Mutating a minibinder against Leptospira MsrB

The starting design was a helical minibinder of 64 residues, and the modelling found no convincing way to seat it on its target, the peptide methionine sulfoxide reductase MsrB of Leptospira interrogans serovar Lai. All structures and binding effects described here were computed, and none was measured.

Target sequence: MNYEVNKSDEDWKKELTPEQYRILRQKGTEMAFTGALYKNQDKGTYVCAACGAVLFSSDTKYESGSGWPSFYQPVKDGVVDKQKDSSHGMERTEILCSKCGGHLGHVFNDGPRPTGLRYCINSASLKFQKE

Starting binder: DMYERVEEIVRFIEENGDDITEEVLKALFMELGLNEEQAQEMAKHAKGMSAKRLKQYLFDAFFN

Here is the predicted structure of the unmutated complex.
């Protein structure tokens, strides 16, 4: 993937907290139910914590019980990239910020209408901009 | 370490099948580091899942 935002690892480490860097750049995971945005119900937008791209809206956020912020669709087509992930003996689809390539989480087919999709996103990969 | 801890819980669930109660799930999740309130919420959501679904749920919950 050719990303609009490209920075060195050193630049990312300067700009991101250690936890954000671990998750966004090293494909780490926050523990379920511990993320700051999991229970957030305020109206607003969720942007990539690394590059600021607008990714999700509170309008599509729903309570999934998964332990991470869950959305049934992004704000528009193309803001996230999809990549196959065969780890743990399961086939999953990784979700990446299309602007900078930062790891966000995964998408599943067990979501609600209208899409049937659950975008399951690490809180540390997002910043919330309250409306 | 977290991967190994989750793997052991998955094995326990597979070995005990549908006998896993909500209270047992809550206790297992607290051992993974969740506080009581968080563990109860996760256990409530996981209650009633088949062993296969529960295995998938656990990996998804700790490896996102």
């Amino acid at each position: 993937m050719n990303y609009e935002v490209n920075k060195s690892d050193e630049d990312w480490k300067k700009e991101l907290t250690p936890e954000q860097y671990r998750i966004l750049r090293q494909k780490g995971t926050e523990m379920a139910f511990t993320g700051a945005l999991y229970k957030n119900q305020d109206k607003g937008t969720y942007v990539c914590a690394a590059c600021g791209a607008v990714l999700f809206s509170s309008d599509t956020k729903y309570e999934s019980g998964s332990g991470w912020p869950s959305f049934y669709q992004p704000v528009k087509d193309g803001v996230v990239d999809k990549q196959k992930d065969s780890s743990h003996g399961m086939e999953r689809t990784e979700i990446l910020c299309s602007k900078c390539g930062g790891h966000l989480g995964h998408v599943f087919n067990d979501g609600p209408r209208p899409t049937g999709l659950r975008y399951c996103i690490n809180s540390a990969s997002l910043k919330f901009q309250k409306e | 370490d977290m991967y190994e801890r989750v793997e052991e819980i998955v094995r326990f669930i597979e070995e005990n099948g549908d006998d896993i109660t909500e209270e047992v799930l809550k206790a297992l999740f607290m051992e993974l580091g969740l506080n009581e309130e968080q563990a109860q919420e996760m256990a409530k959501h996981a209650k009633g899942m088949s062993a296969k679904r529960l295995k998938q749920y656990l990996f998804d919950a700790f490896f996102n």

Each mutant was built on the baseline, the best design up to that point, and compared with it. Mutated residues were always the binder's.

The first mutant changed leucine 34 to valine in a loop and methionine 42 to leucine in helix 3. Without a reliable pose, neither residue had identifiable partners. Predicted binding was essentially unchanged. The binder remained unplaced after these conservative hydrophobic swaps, and the start stayed the baseline.

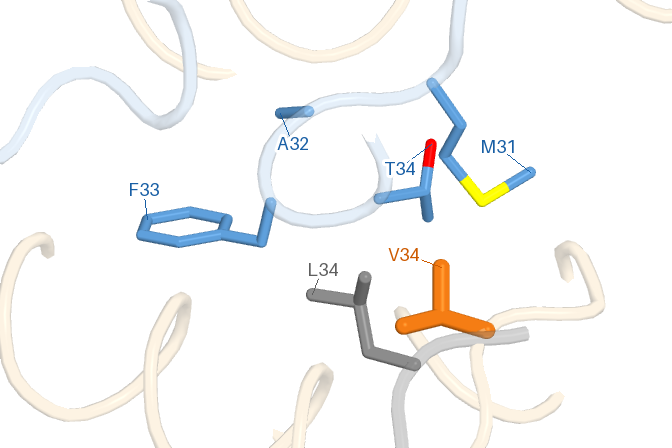
Leucine 34 to valine near target Met31, Ala32 and Phe33, with the old side chain gray, the new one orange and target residues blue. Throughout, dashed lines are the polar contacts of just the one model drawn; the description keeps to bonds found in a majority of the models.

In helix 4, glutamine 56 to leucine was paired with aspartate 60 to tryptophan, again at positions with no assignable contacts. The mutant came out level in the prediction and was dropped. Trading two polar side chains for greasy ones did not settle the pose.

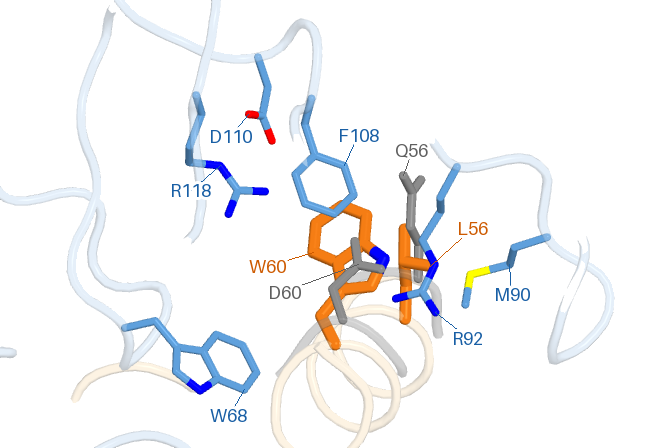
Glutamine 56 to leucine and aspartate 60 to tryptophan, with target Trp68, Met90 and Arg92.

Next came glutamine 38 to serine in helix 3 and phenylalanine 63 to histidine in helix 4, neither with a known partner. Together they were predicted to impair binding and were discarded. There was still no trustworthy interface to explain why.

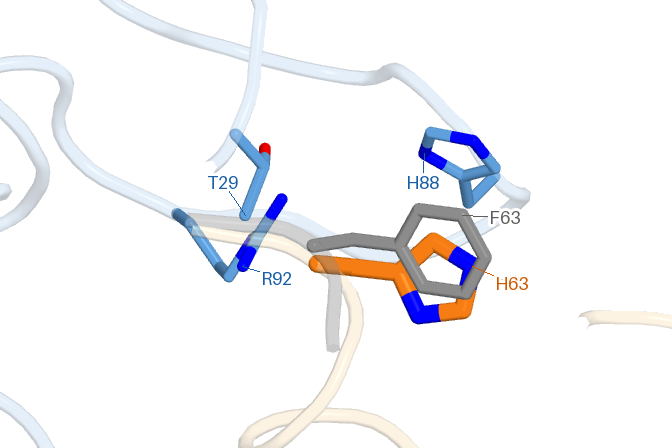
Phenylalanine 63 to histidine, with target Thr29, His88 and Arg92.

Glutamate 41 to isoleucine, in helix 3, was combined with phenylalanine 63 to glutamine on the same unplaced baseline. This mutant also fell behind in the prediction. Its pose stayed uncertain, so no particular contact could be blamed.

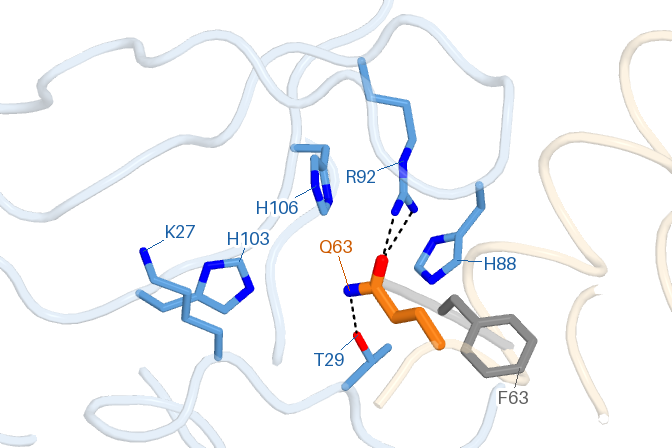
Phenylalanine 63 to glutamine, with target Thr29, His88, Arg92 and His103.

Another mutant took leucine 54 to valine and phenylalanine 63 to leucine, shrinking two hydrophobic residues of helix 4 that had no defined contacts. It came out far ahead in the prediction and became the baseline. The binder now had a credible pose, with helices 3 and 4 against MsrB, yet neither Val54 nor Leu63 consistently touched the target. The benefit may have been indirect, through the packing of the helices, and could not be assigned to either mutation alone.

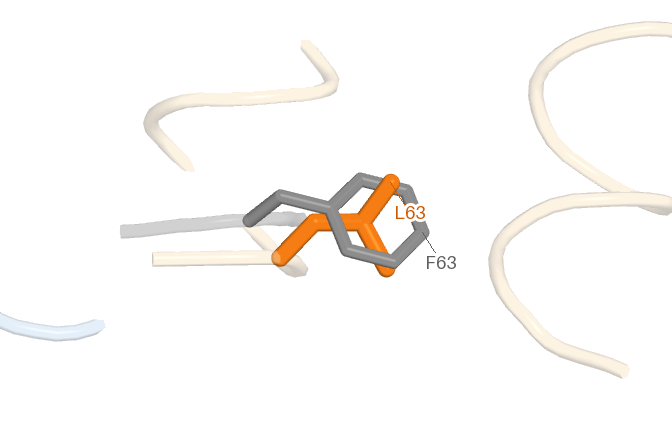
Phenylalanine 63 to leucine, with the old binder overlaid on the new pose and no target residue near enough to draw.

Methionine 42 to glycine was then tried with aspartate 60 to methionine. Met42 had rested against target Phe33, while Asp60 had lain on target Trp68 and formed a salt bridge with Arg92. The prediction hardly moved, and the baseline stood. Gly42 only grazed Phe33, and Met60 leaned on target Met90 and Arg92. Elsewhere, binder Glu41 and Phe59 gained packing, while Arg53 lost its salt bridge to target Asp110. New nonpolar contacts may have roughly repaid the losses.

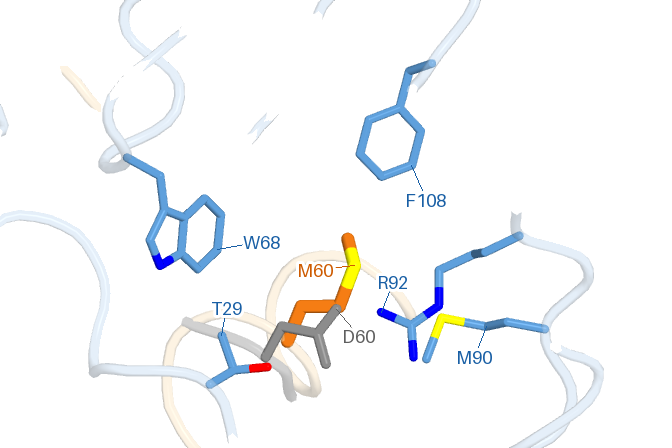
Aspartate 60 to methionine, with target Trp68, Met90 and Arg92.

A single mutation, methionine 42 to tryptophan, altered that same neighbour of target Phe33. It was predicted to impair binding severely and was rejected. The binder lost its defined pose. Since glycine had been tolerated here, the likely trouble was a lack of room for the bulky indole.

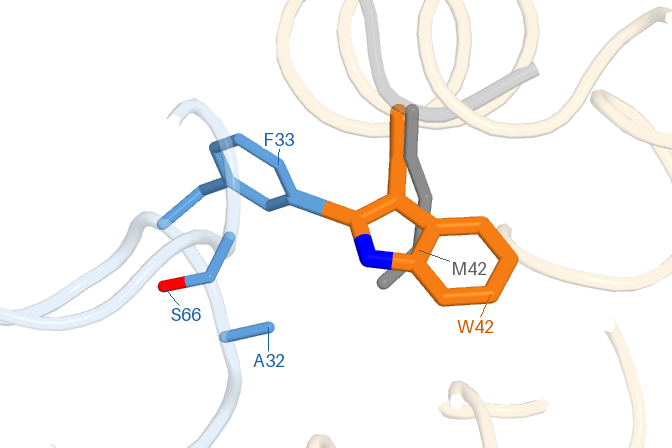
Methionine 42 to tryptophan, with the old binder overlaid on the new pose beside target Ala32, Phe33 and Ser66.

Glutamate 37 to tyrosine in helix 3 accompanied arginine 53 to isoleucine in helix 4. Glu37 had just brushed target Lys39, and Arg53 had paired with target Asp110 while sitting near the similarly charged Arg118. Predicted binding stayed about the same, so neither was kept. Tyr37 found no lasting partner, Ile53 met target Met90, and binder Asn64 gained hydrogen bonds to the target backbone at Thr29 and Glu30. These gains, with less repulsion, perhaps offset the salt bridges lost at binder positions 53 and 41.

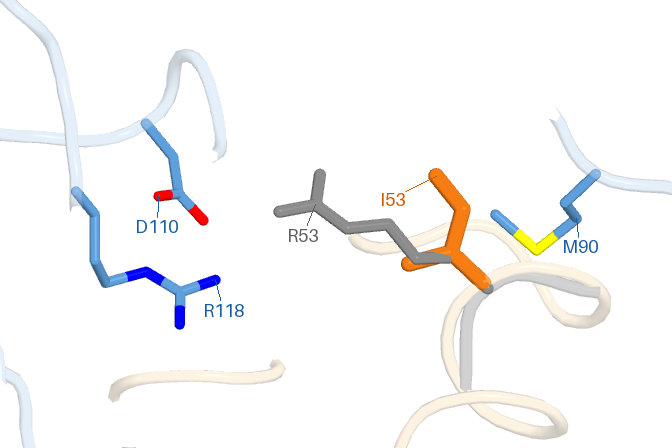
Arginine 53 to isoleucine, with target Met90, Asp110 and Arg118.

Lysine 52 to serine and glutamine 56 to aspartate followed, both in helix 4. Lys52 had hydrogen bonded to the backbone of target Gly89 and touched Met90, and Gln56 had nestled against target His88, Met90 and Arg92. The pair was predicted to improve binding and was carried forward. Ser52 made no persistent contact, Asp56 retained only Met90, and binder Phe59 now reached Met90 too. The contacts alone did not explain the gain, although a more negative helix may have suited the neighbourhood of target Arg92.

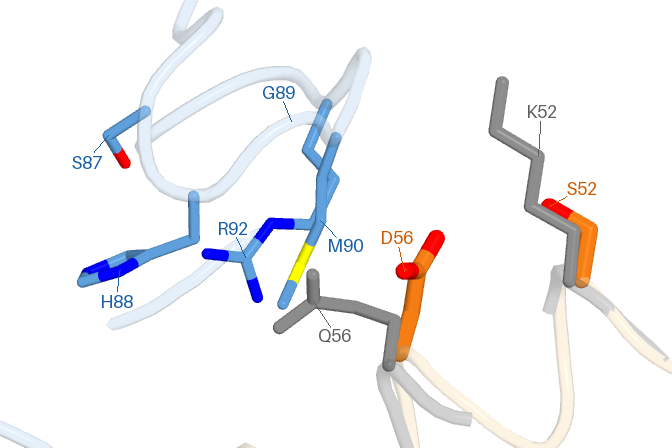
Lysine 52 to serine and glutamine 56 to aspartate, with target His88, Gly89, Met90 and Arg92.

Histidine 45 to tyrosine was made alone in helix 3. The histidine had hydrogen bonded to the backbone of target Ser64 and lain over Gly65 and Ser66. This mutant edged slightly ahead in the prediction and became the baseline. Tyr45 kept the packing and hydrogen bonded to target Arg118 instead, so the longer reach of its hydroxyl probably helped. Binder Glu41 also gained packing against target Tyr38, though it came close to the negative charge of target Glu63.

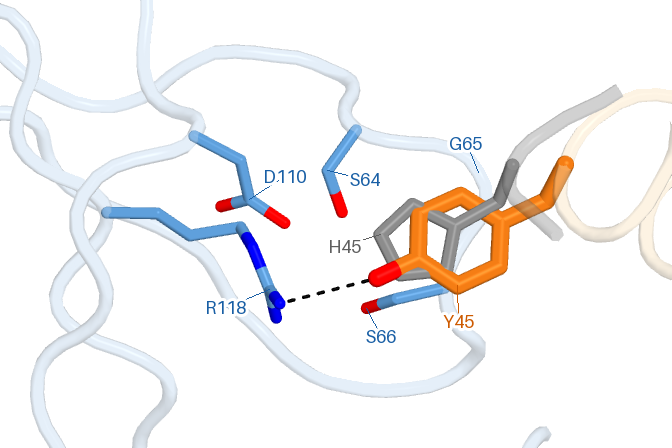
Histidine 45 to tyrosine, with target Ser64, Gly65, Ser66 and Arg118.

Tyrosine 57 to phenylalanine and phenylalanine 59 to tyrosine effectively moved a hydroxyl along helix 4. Tyr57 had contacted target Ser66 and Trp68 and hydrogen bonded to the Ser66 backbone, while Phe59 had sat against target His88 and Met90. The prediction put this mutant far behind the baseline, and its pose became unreliable. Losing the hydrogen bond, burying a polar group beside Met90, or both could have been responsible.

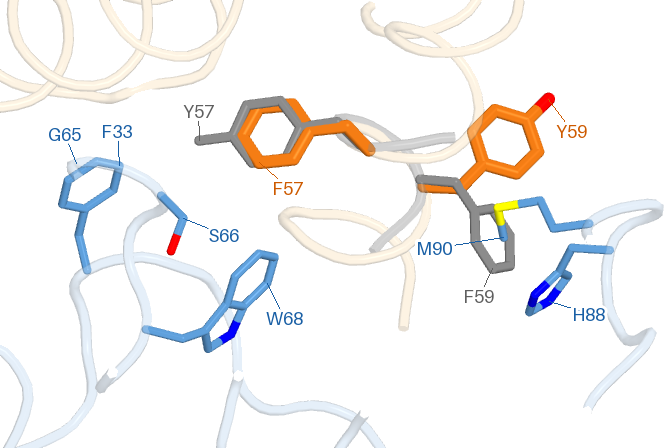
Tyrosine 57 to phenylalanine and phenylalanine 59 to tyrosine, with target Ser66, Trp68, His88 and Met90.

Glutamate 4 to arginine in helix 1 was combined with methionine 42 to glycine. Glu4 had no regular target partner, and Met42 still touched target Phe33. The predicted result was a draw, leaving the baseline in place. Gly42 scarcely reached Phe33, and binder Tyr57 lost its packing against target Ser66, but binder Gln38 and Asn64 gained hydrogen bonds to the target backbone. Once more, the methionine looked dispensable.

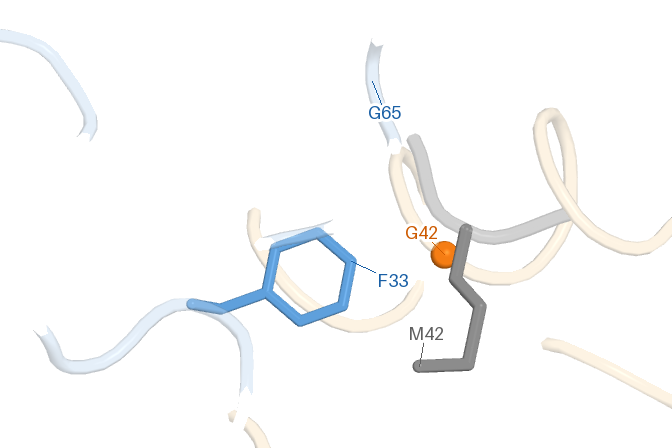
Methionine 42 to glycine, with target Phe33 and Gly65.

Glutamine 38 to arginine came with aspartate 60 to glutamate. Gln38 had flanked target Phe33, and Asp60 had engaged target Trp68 and Arg92. Binding was predicted to suffer greatly, and the mutant was set aside with no dependable pose. The longer acid may have spoiled the salt bridge geometry, or arginine may have fitted poorly beside Phe33. Because methionine had been tolerated at position 60, length alone seemed an incomplete explanation.

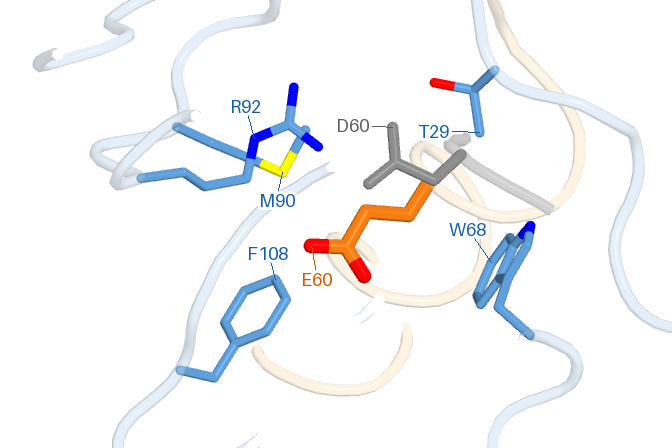
Aspartate 60 to glutamate, with target Trp68, Met90 and Arg92.

Glutamate 8 to alanine in helix 1 was paired with glutamate 41 to aspartate. Glu8 had no stable target contact. Glu41 had stretched across target Phe33, Tyr38 and Gly65, hydrogen bonding to Tyr38 and forming a salt bridge with Lys39. The mutant came out behind in the prediction and was not kept. Asp41 held only the salt bridge, and new contacts from binder Glu37 and Tyr45 did not compensate. The shorter reach was the likelier cause, though it was not tested alone.

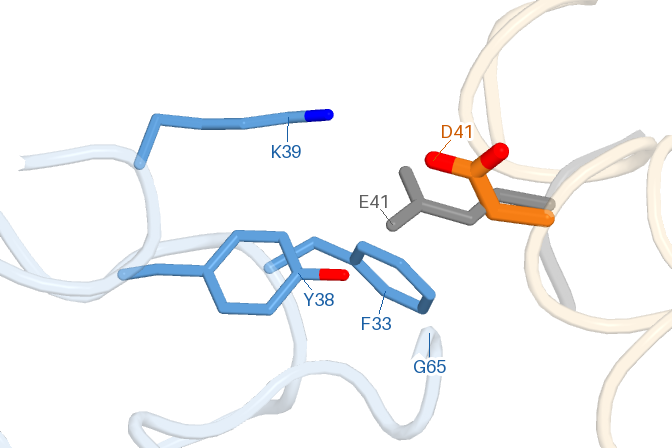
Glutamate 41 to aspartate, with target Phe33, Tyr38, Lys39 and Gly65.

Glutamine 38 to tryptophan and tyrosine 45 to arginine both altered helix 3. Gln38 had touched target Phe33, while Tyr45 had covered target Gly65 and Ser66 and bonded to Arg118. The pair was predicted to impair binding sharply, and no clear pose survived. Arg45 may have been repelled by target Arg118, or Trp38 may have crowded Phe33.

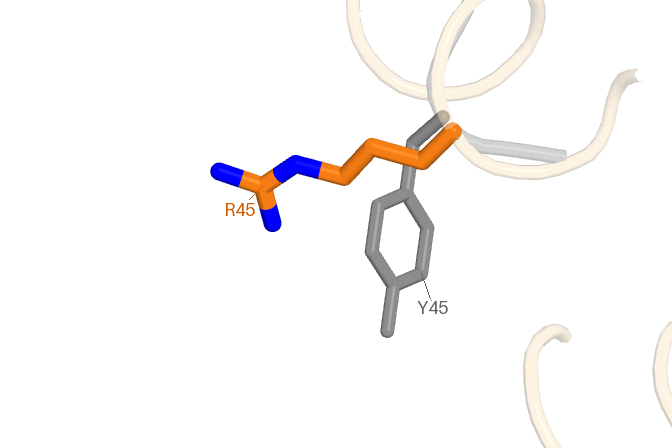
Tyrosine 45 to arginine, with the old binder overlaid on the new pose and no target residue near enough to draw.

The best design overall therefore carried histidine 45 to tyrosine, lysine 52 to serine, leucine 54 to valine, glutamine 56 to aspartate and phenylalanine 63 to leucine. It finished far ahead of the start in the prediction, with an interface modelled at moderate confidence.

Final binder: DMYERVEEIVRFIEENGDDITEEVLKALFMELGLNEEQAQEMAKYAKGMSASRVKDYLFDAFLN

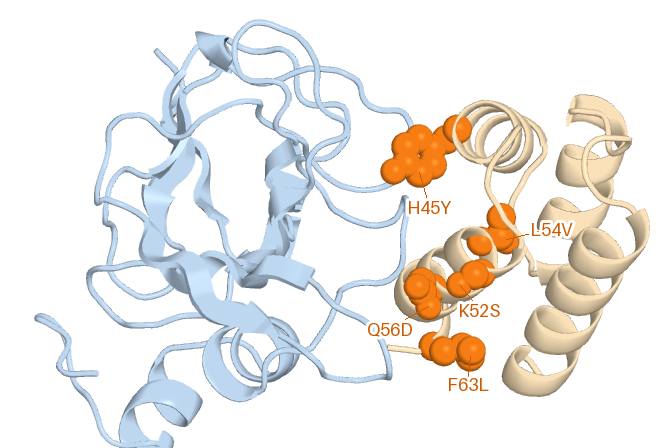
The whole final complex, with the target pale blue, the binder pale orange and the mutated side chains as orange spheres.

The predictions favored two helices laid across a site made mostly of loops. Binder Leu34, Gln38 and Met42 gathered around target Phe33. Position 41 appeared to need an acid long enough to reach target Tyr38 as well as Lys39, and position 45 slightly preferred tyrosine, with its ring on target Gly65 and Ser66 and its hydroxyl toward Arg118. On helix 4, the aromatic Tyr57 met target Ser66 and Trp68, and Phe59 met target His88 and Met90. Binder Arg53 and Asp60 paired with target Asp110 and Arg92, although hydrophobic replacements broke even in double mutants, and Ala61 and Asn64 added hydrogen bonds near the binder's end.

The predictions also favored two pairs: smaller aliphatic residues at 54 and 63, and serine with aspartate at 52 and 56. The clearest thing to avoid was tryptophan at 42. Less certainly, because the mutations came in pairs, they argued against large residues at 38, a shorter acid at 41, positive charge at 45, polar residues at 63, and moving the hydroxyl from 57 to 59.